# Substitutions in a minibinder against Clostridium EbgC

The target is the EbgC protein from Clostridium.

Target sequence: MIIDNFKNAETYCGINKNLDLALKFLKNMDTSNLVLGKKEIPNSDSFYIYQEYTSKPLEDGKWEGHKKYIDIQYILGGCEKMGYCPIENLTPLKPYNPDTDFISLTGASDNFFNVSEGNFAIFFPQDGHMPGLAVNEIAPIKKLVFKVPVE

Starting binder sequence: QFEFKRPVETPEQLFEAFRDFIAQVRREKGREPTREDYEQFAEDFWNNLGSDARPLHELLKRIIERRLNQ

All structures and binding effects here are computed rather than measured, and may be mistaken.

## Trial 1: E43K and R54K

In the starting binder, E43 on helix 2 forms a salt bridge with target K62. R54 on helix 3 hydrogen-bonds to target Q51 and rests against Q51 and Y53. Predicted binding after E43K and R54K is much reduced. The variant has no reliable pose, perhaps partly because K43 turns an attraction to target K62 into repulsion. The starting design remains the running best.

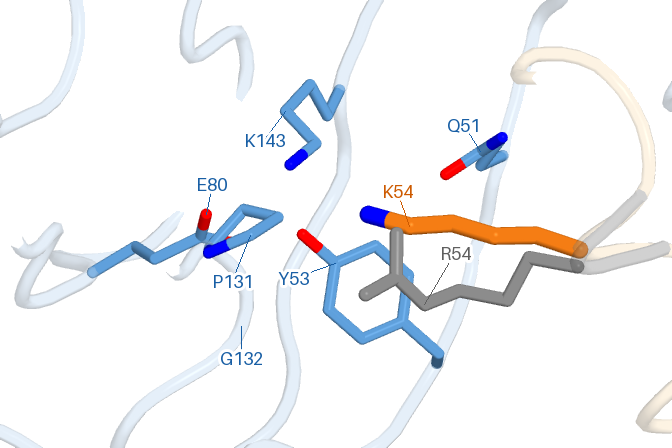
R54K overlaid on the earlier pose near target Q51, Y53 and K143, with the old side chain gray, the new one orange and target residues blue. Throughout, dashed lines are the polar contacts of just the one model drawn; the text goes by what most predictions agree on, which may be fewer bonds.

## Trial 2: N47Y and E58V

Binder N47 on helix 2 only grazes target K62, K94, F102 and S104, while E58 on helix 3 lies against target Y53. N47Y with E58V greatly weakens predicted binding. Y47 gains contacts with target K94, P95 and N97, but V58 leaves Y53. The binder shifts, losing the hold of its N48 and L49 on the target's N97–T100 loop, which may cost more than the new contacts return.

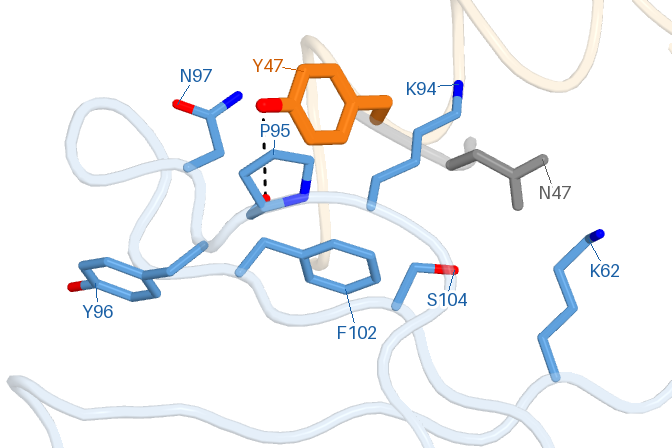
N47Y beside target K94, P95 and N97.

## Trial 3: D52Y and P55H

On binder helix 3, D52 forms a salt bridge with target K147, and both D52 and P55 touch target I49. P55 also meets target Q51. According to the model, D52Y with P55H likely diminishes binding severely. No dependable pose emerges. Tyrosine cannot keep the salt bridge, and the larger rings may crowd the target's strand.

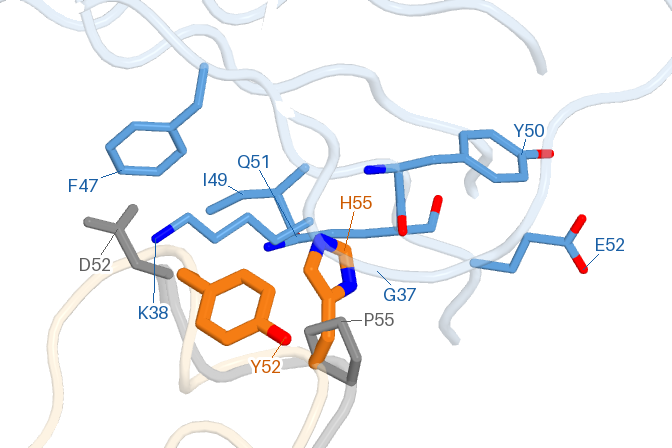
D52Y and P55H overlaid on the earlier pose near target I49 and Q51.

## Trial 4: R54V and E58M

Binder R54 and E58 both lean on target Y53, and R54 also bonds to target Q51. With R54V and E58M built in, the target is expected to find the binder a far looser partner. Its placement becomes uncertain. Short, branched valine may cover the tyrosine poorly, and it is a weak helix former.

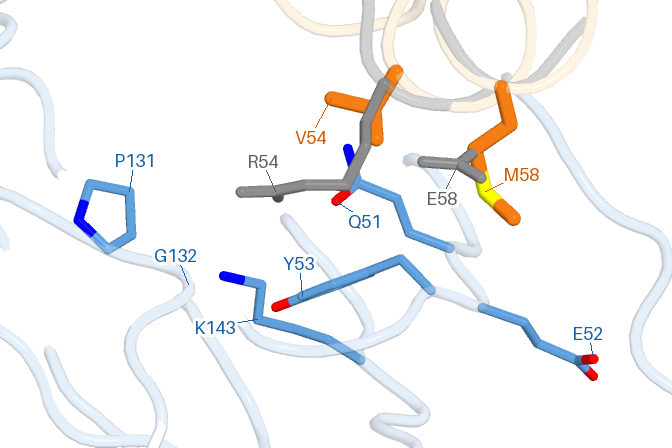
R54V and E58M overlaid on the earlier pose near target Q51 and Y53.

## Trial 5: R54P and P55I

Binder R54 and P55 together cover target I49, Q51 and Y53. Incorporating R54P and P55I is predicted to reduce affinity sharply. The model finds no convincing pose. Proline lacks a backbone NH, so moving it by one position could disturb the start of helix 3.

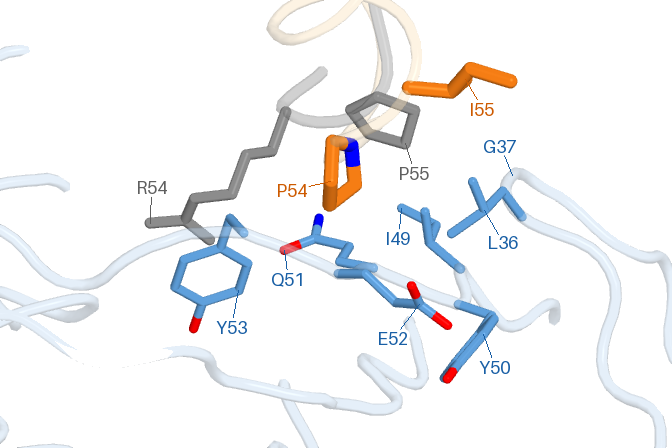
R54P and P55I overlaid on the earlier pose near target I49, Q51 and Y53.

## Trial 6: D52E and R54K

Binder D52 pairs with target K147, and R54 bonds to target Q51. For the D52E and R54K variant, computed affinity declines. E52 keeps the salt bridge, while K54 still touches target Y53 but loses Q51 and sits near the like charge of target K56. Binder N48 also loses its bond to target N97. These losses suggest that preserving charge alone is not enough.

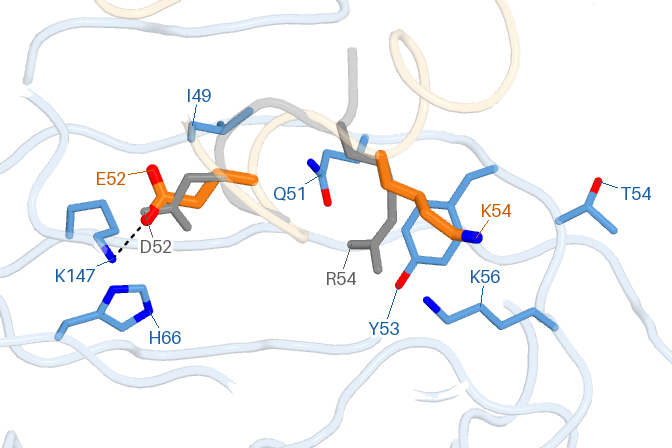
D52E and R54K among target Q51, Y53, K56 and K147.

## Trial 7: N47Q and P55D

Binder N47 lies loosely near target K94, and P55 sits against target I49 and Q51. Predicted binding after N47Q and P55D is about unchanged. Q47 now rests on K94, D55 keeps only Q51, and binder E9 gains a salt bridge with target K38. Gains and losses may cancel, and proline appears dispensable at 55. The starting design is still the running best.

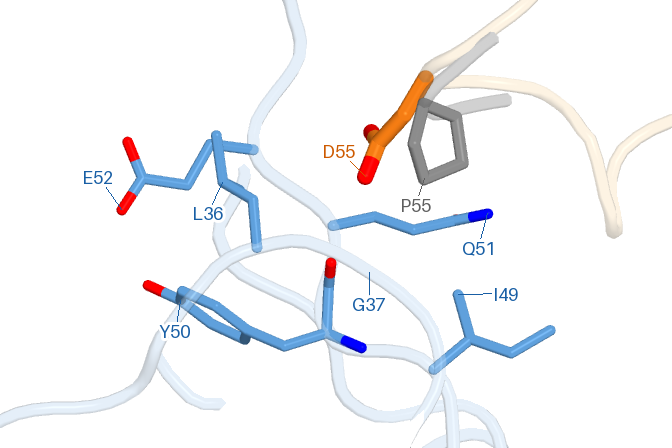
P55D near target I49 and Q51.

## Trial 8: L49Y and G50K

Binder L49, at the end of helix 2, touches target T100. G50, in the following loop, brushes target E64 and F102. L49Y with G50K greatly weakens modelled binding. No trustworthy pose is found. Glycine allows backbone angles that other residues resist, and this short turn may need them.

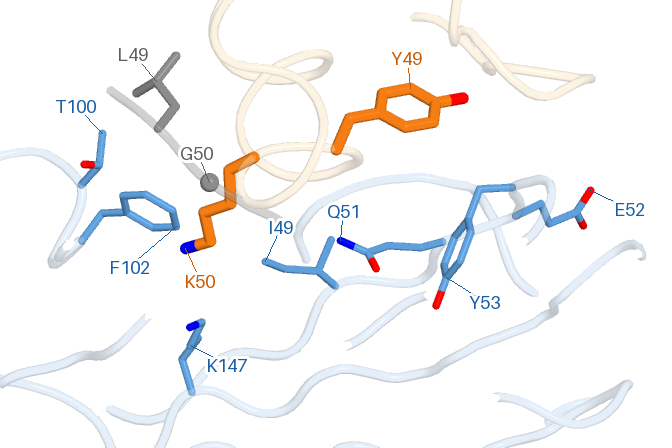
G50K and L49Y with target T100, F102 and K147.

## Trial 9: E43R and G50N

Binder E43 pairs with target K62, while G50 makes only glancing contact with target E64 and F102. The model suggests that E43R with G50N likely diminishes binding by a wide margin. The pose is again unreliable. Arginine could repel K62, and even asparagine, often at home in turns, may be too large at 50.

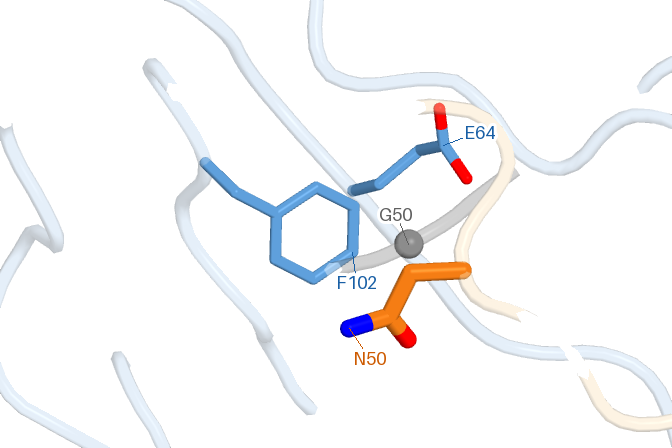
G50N beside target E64 and F102.

## Trial 10: P55L and E58Q

Binder P55 rests on target I49 and Q51, and E58 on target Y53. If P55L and E58Q are introduced, the target is predicted to find a much looser partner. The binder cannot be placed with confidence. Histidine, isoleucine and leucine at 55 have each accompanied large drops while aspartate has not, hinting at limited room.

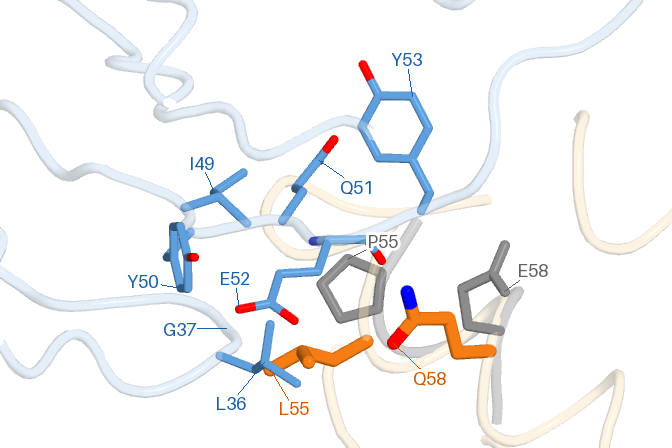
P55L and E58Q overlaid on the earlier pose near target I49, Q51 and Y53.

## Trial 11: L49I and G50E

Binder L49 contacts target T100, and G50 lies close to target E64. Incorporating L49I and G50E is expected to reduce affinity heavily. No credible pose results. Glutamate could repel E64, but positive, neutral and negative replacements for G50 have fared alike, which points more toward size or backbone shape. None comes alone, so this remains an inference.

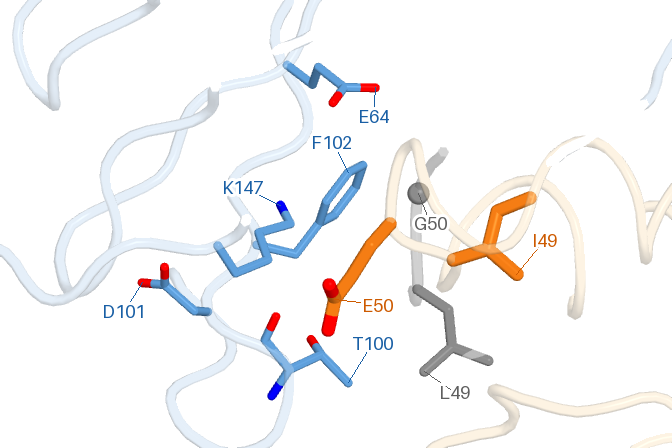
G50E and L49I near target E64, T100 and F102.

## Trial 12: Y38F and R54M

Binder Y38 on helix 2 has no lasting target contact. R54 touches target Q51 and Y53, close to the positive K143. For the Y38F and R54M variant, predicted affinity improves. F38 stays off the target, while M54 keeps Y53 and gives up Q51. Binder P55 trades target I49 for Y53, N47 settles on target K94, and E9 pairs with target K38.

Methionine plausibly suits this site because it is flexible and nonpolar, covering the ring without bringing a charge near the target's lysines. F38 could also contribute through the binder's fold. Both substitutions are carried forward in the new running best.

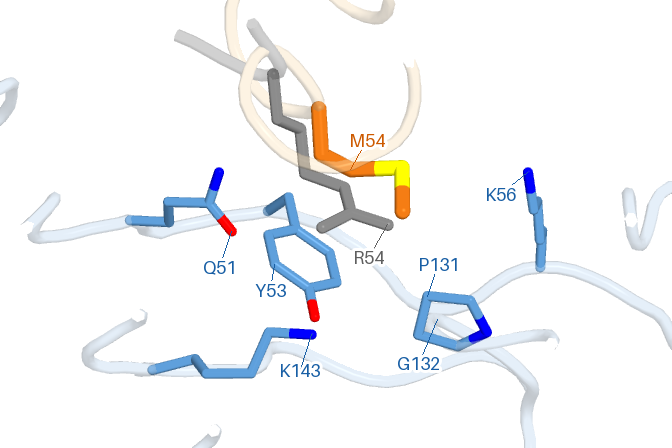
R54M among target Q51, Y53, K56 and K143.

## Trial 13: E9I and E43L

In the running best, loop residue E9 forms a salt bridge with target K38, and E43 no longer contacts the target consistently. Predicted binding after E9I and E43L is greatly reduced. There is no reliable pose. Isoleucine cannot pair with K38, and removing both acids may lessen attraction to a site rich in lysines.

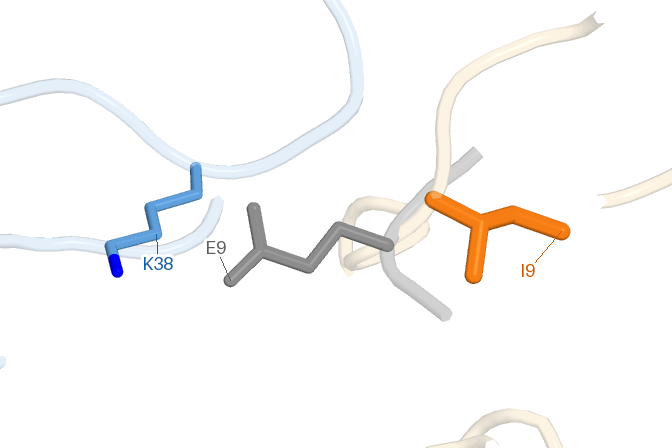
E9I overlaid on the earlier pose beside target K38.

## Trial 14: N48H and K61L

Binder N48 on helix 2 makes a backbone hydrogen bond to target T100, while K61 on helix 3 has no persistent target contact. N48H with K61L improves predicted binding. H48 keeps the backbone bond, lies against T100 and hydrogen-bonds to target N97, as the starting design's asparagine does. Its ring offers both a flat surface and polar nitrogens, which may suit this loop. L61 stays off the target, though an indirect effect is possible. Both substitutions join the running best.

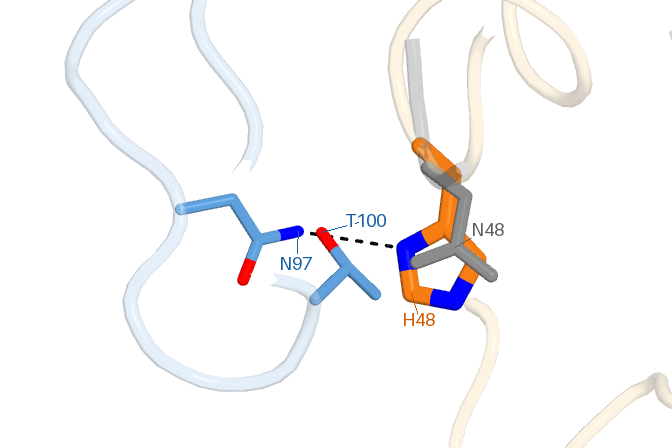
N48H beside target N97 and T100.

## Trial 15: N47S and M54Y

Binder N47 now rests on target K94 and hydrogen-bonds to target S104, and M54 lies on target Y53. By the model's account, N47S with M54Y likely diminishes binding. S47 keeps K94 but loses S104. Y54 adds contacts with target K56 and the T54 backbone, yet binder P55 loses target Y53 and E58 loses a bond to T54. The rigid ring may displace its neighbours. The trial 14 design remains the running best.

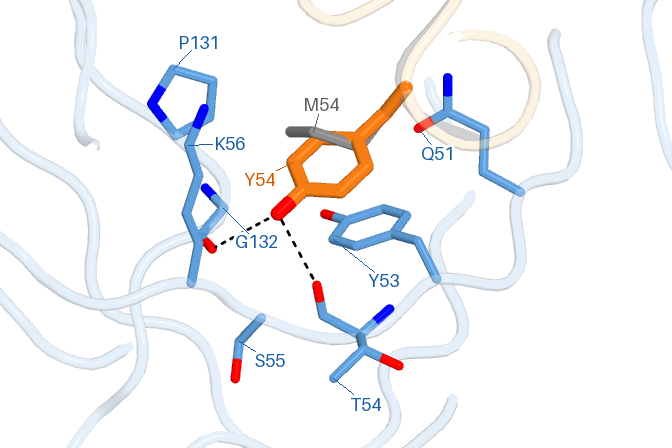
M54Y among target Y53, T54 and K56.

## Trial 16: L49N and E58Q

Binder L49 touches target T100. E58 lies on target Y53 and hydrogen-bonds to the side chain and backbone of target T54. With L49N and E58Q, the target is expected to find an essentially unchanged partner. N49 lets go of T100, but binder P7 now touches it, perhaps compensating. Q58 keeps the bond to the T54 backbone, suggesting that charge is optional here. Neither substitution is kept.

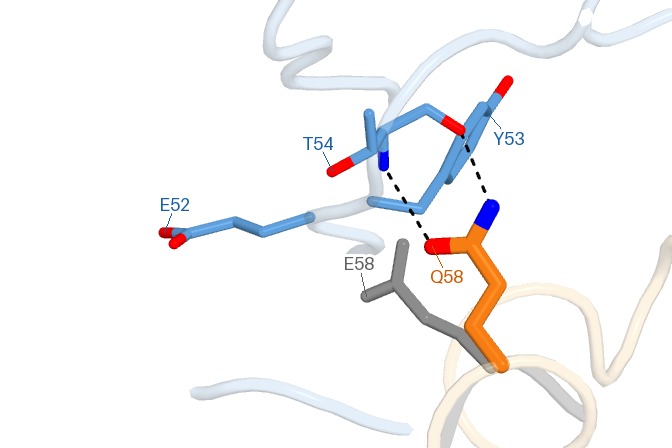
E58Q beside target Y53 and T54.

## Trial 17: L49M and E58M

Binder L49 again starts on target T100, and E58 on target Y53 and T54. Incorporating L49M and E58M is not predicted to alter affinity appreciably. M49 keeps T100, joined by binder P7, and M58 lies against Y53 and T54 without hydrogen bonds. Nonpolar contact seems able to replace those bonds. The running best is unchanged.

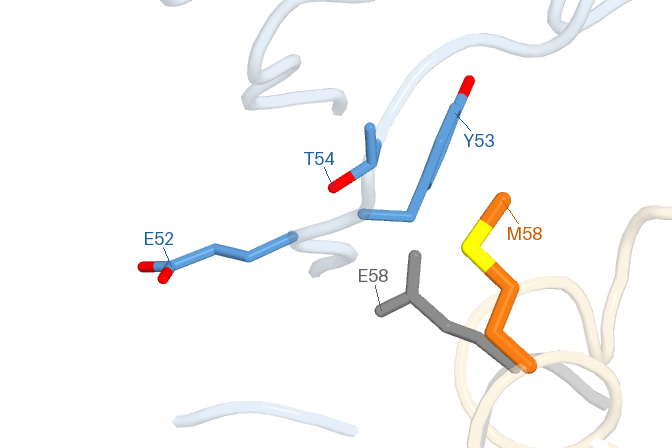
E58M beside target Y53 and T54.

## Trial 18: H48T and S51N

Binder H48 engages target N97 and T100. S51, at the start of helix 3, makes backbone hydrogen bonds to target Q51 and E64, and its hydroxyl also bonds to E64. For the H48T and S51N variant, modelled affinity declines steeply. T48 retains only the backbone bond to T100. N51 keeps its backbone bonds and reaches target P131 and K143, but loses the side-chain bond to E64. Either loss could explain the drop.

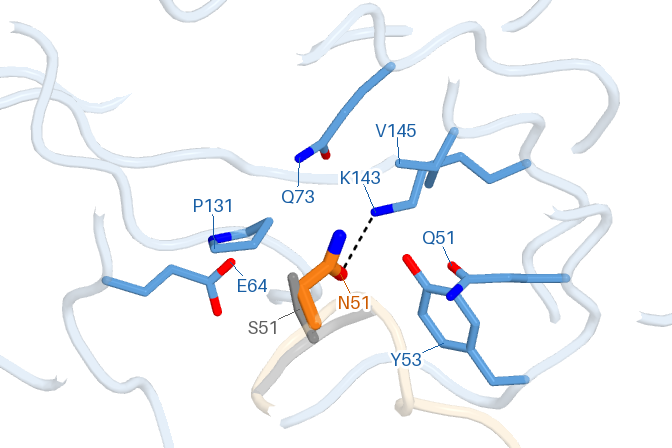
S51N among target Q51, E64, P131 and K143.

## Trial 19: M54Q and E58D

Binder M54 and E58 both cover target Y53, and E58 also bonds to target T54. Predicted binding after M54Q and E58D is far lower. Q54 hydrogen-bonds to target K56, E64 and the K62 backbone, and D58 forms a salt bridge with K56. Both leave Y53, however, and the binder shifts, separating its E9 from target K38 and its N47 from target K94 and S104. The new polar contacts seem a poor exchange.

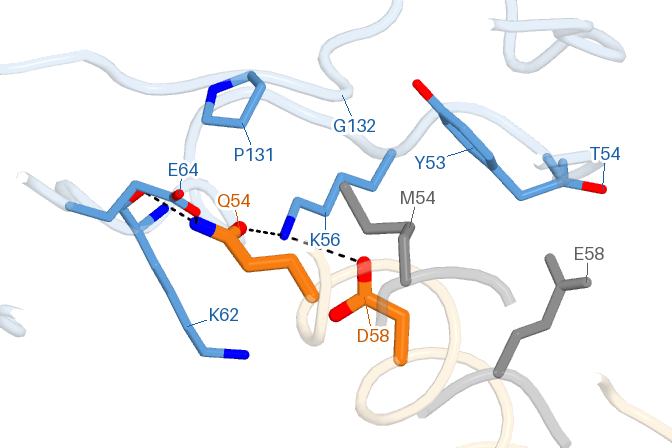
M54Q and E58D near target Y53, K56, K62 and E64.

## The final design

The best design overall comes from trial 14 and carries Y38F, N48H, R54M and K61L. Its interface is confidently modelled, and its predicted binding is far better than the starting design's.

Final binder sequence: QFEFKRPVETPEQLFEAFRDFIAQVRREKGREPTREDFEQFAEDFWNHLGSDAMPLHELLLRIIERRLNQ

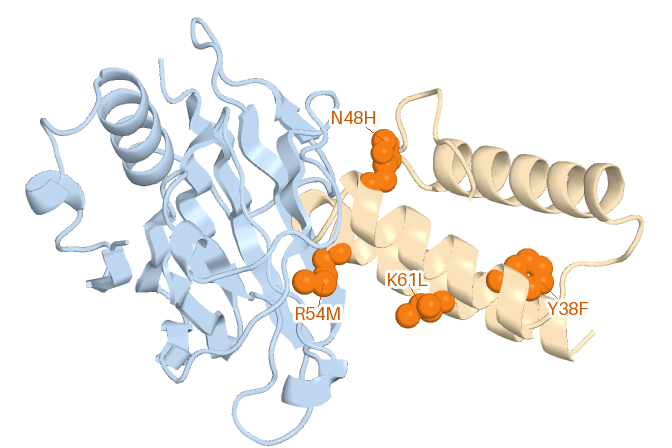
The final complex, with the target pale blue, the binder pale orange and the side chains that differ from the start as orange spheres.

## What the target wants from a binder

Every trial pairs substitutions, so preferences at single positions are inferred. On helix 3, the predictions favor serine at 51 bonding to target E64, aspartate at 52 pairing with target K147, and flexible, nonpolar methionine at 54 against target Y53. Position 55 suits a compact residue such as proline or aspartate. Position 58 accepts glutamate, glutamine or methionine, all long enough to lie along target T54.

On helix 2, they favor histidine at 48 for target N97 and T100, and an amide at 47 by target K94 and S104. W46 rests on target K62 but is untested, and position 49 tolerates leucine, methionine or asparagine. Glycine at 50 and glutamate at 9, facing target K38, are best kept, as is glutamate at 43 despite its lack of steady contact in the final design.

The predictions disfavor any side chain at 50, bulk at 52 or 55, positive charge at 43 or 54, and new contacts gained by pulling the binder away from target Y53 or the N97–T100 loop.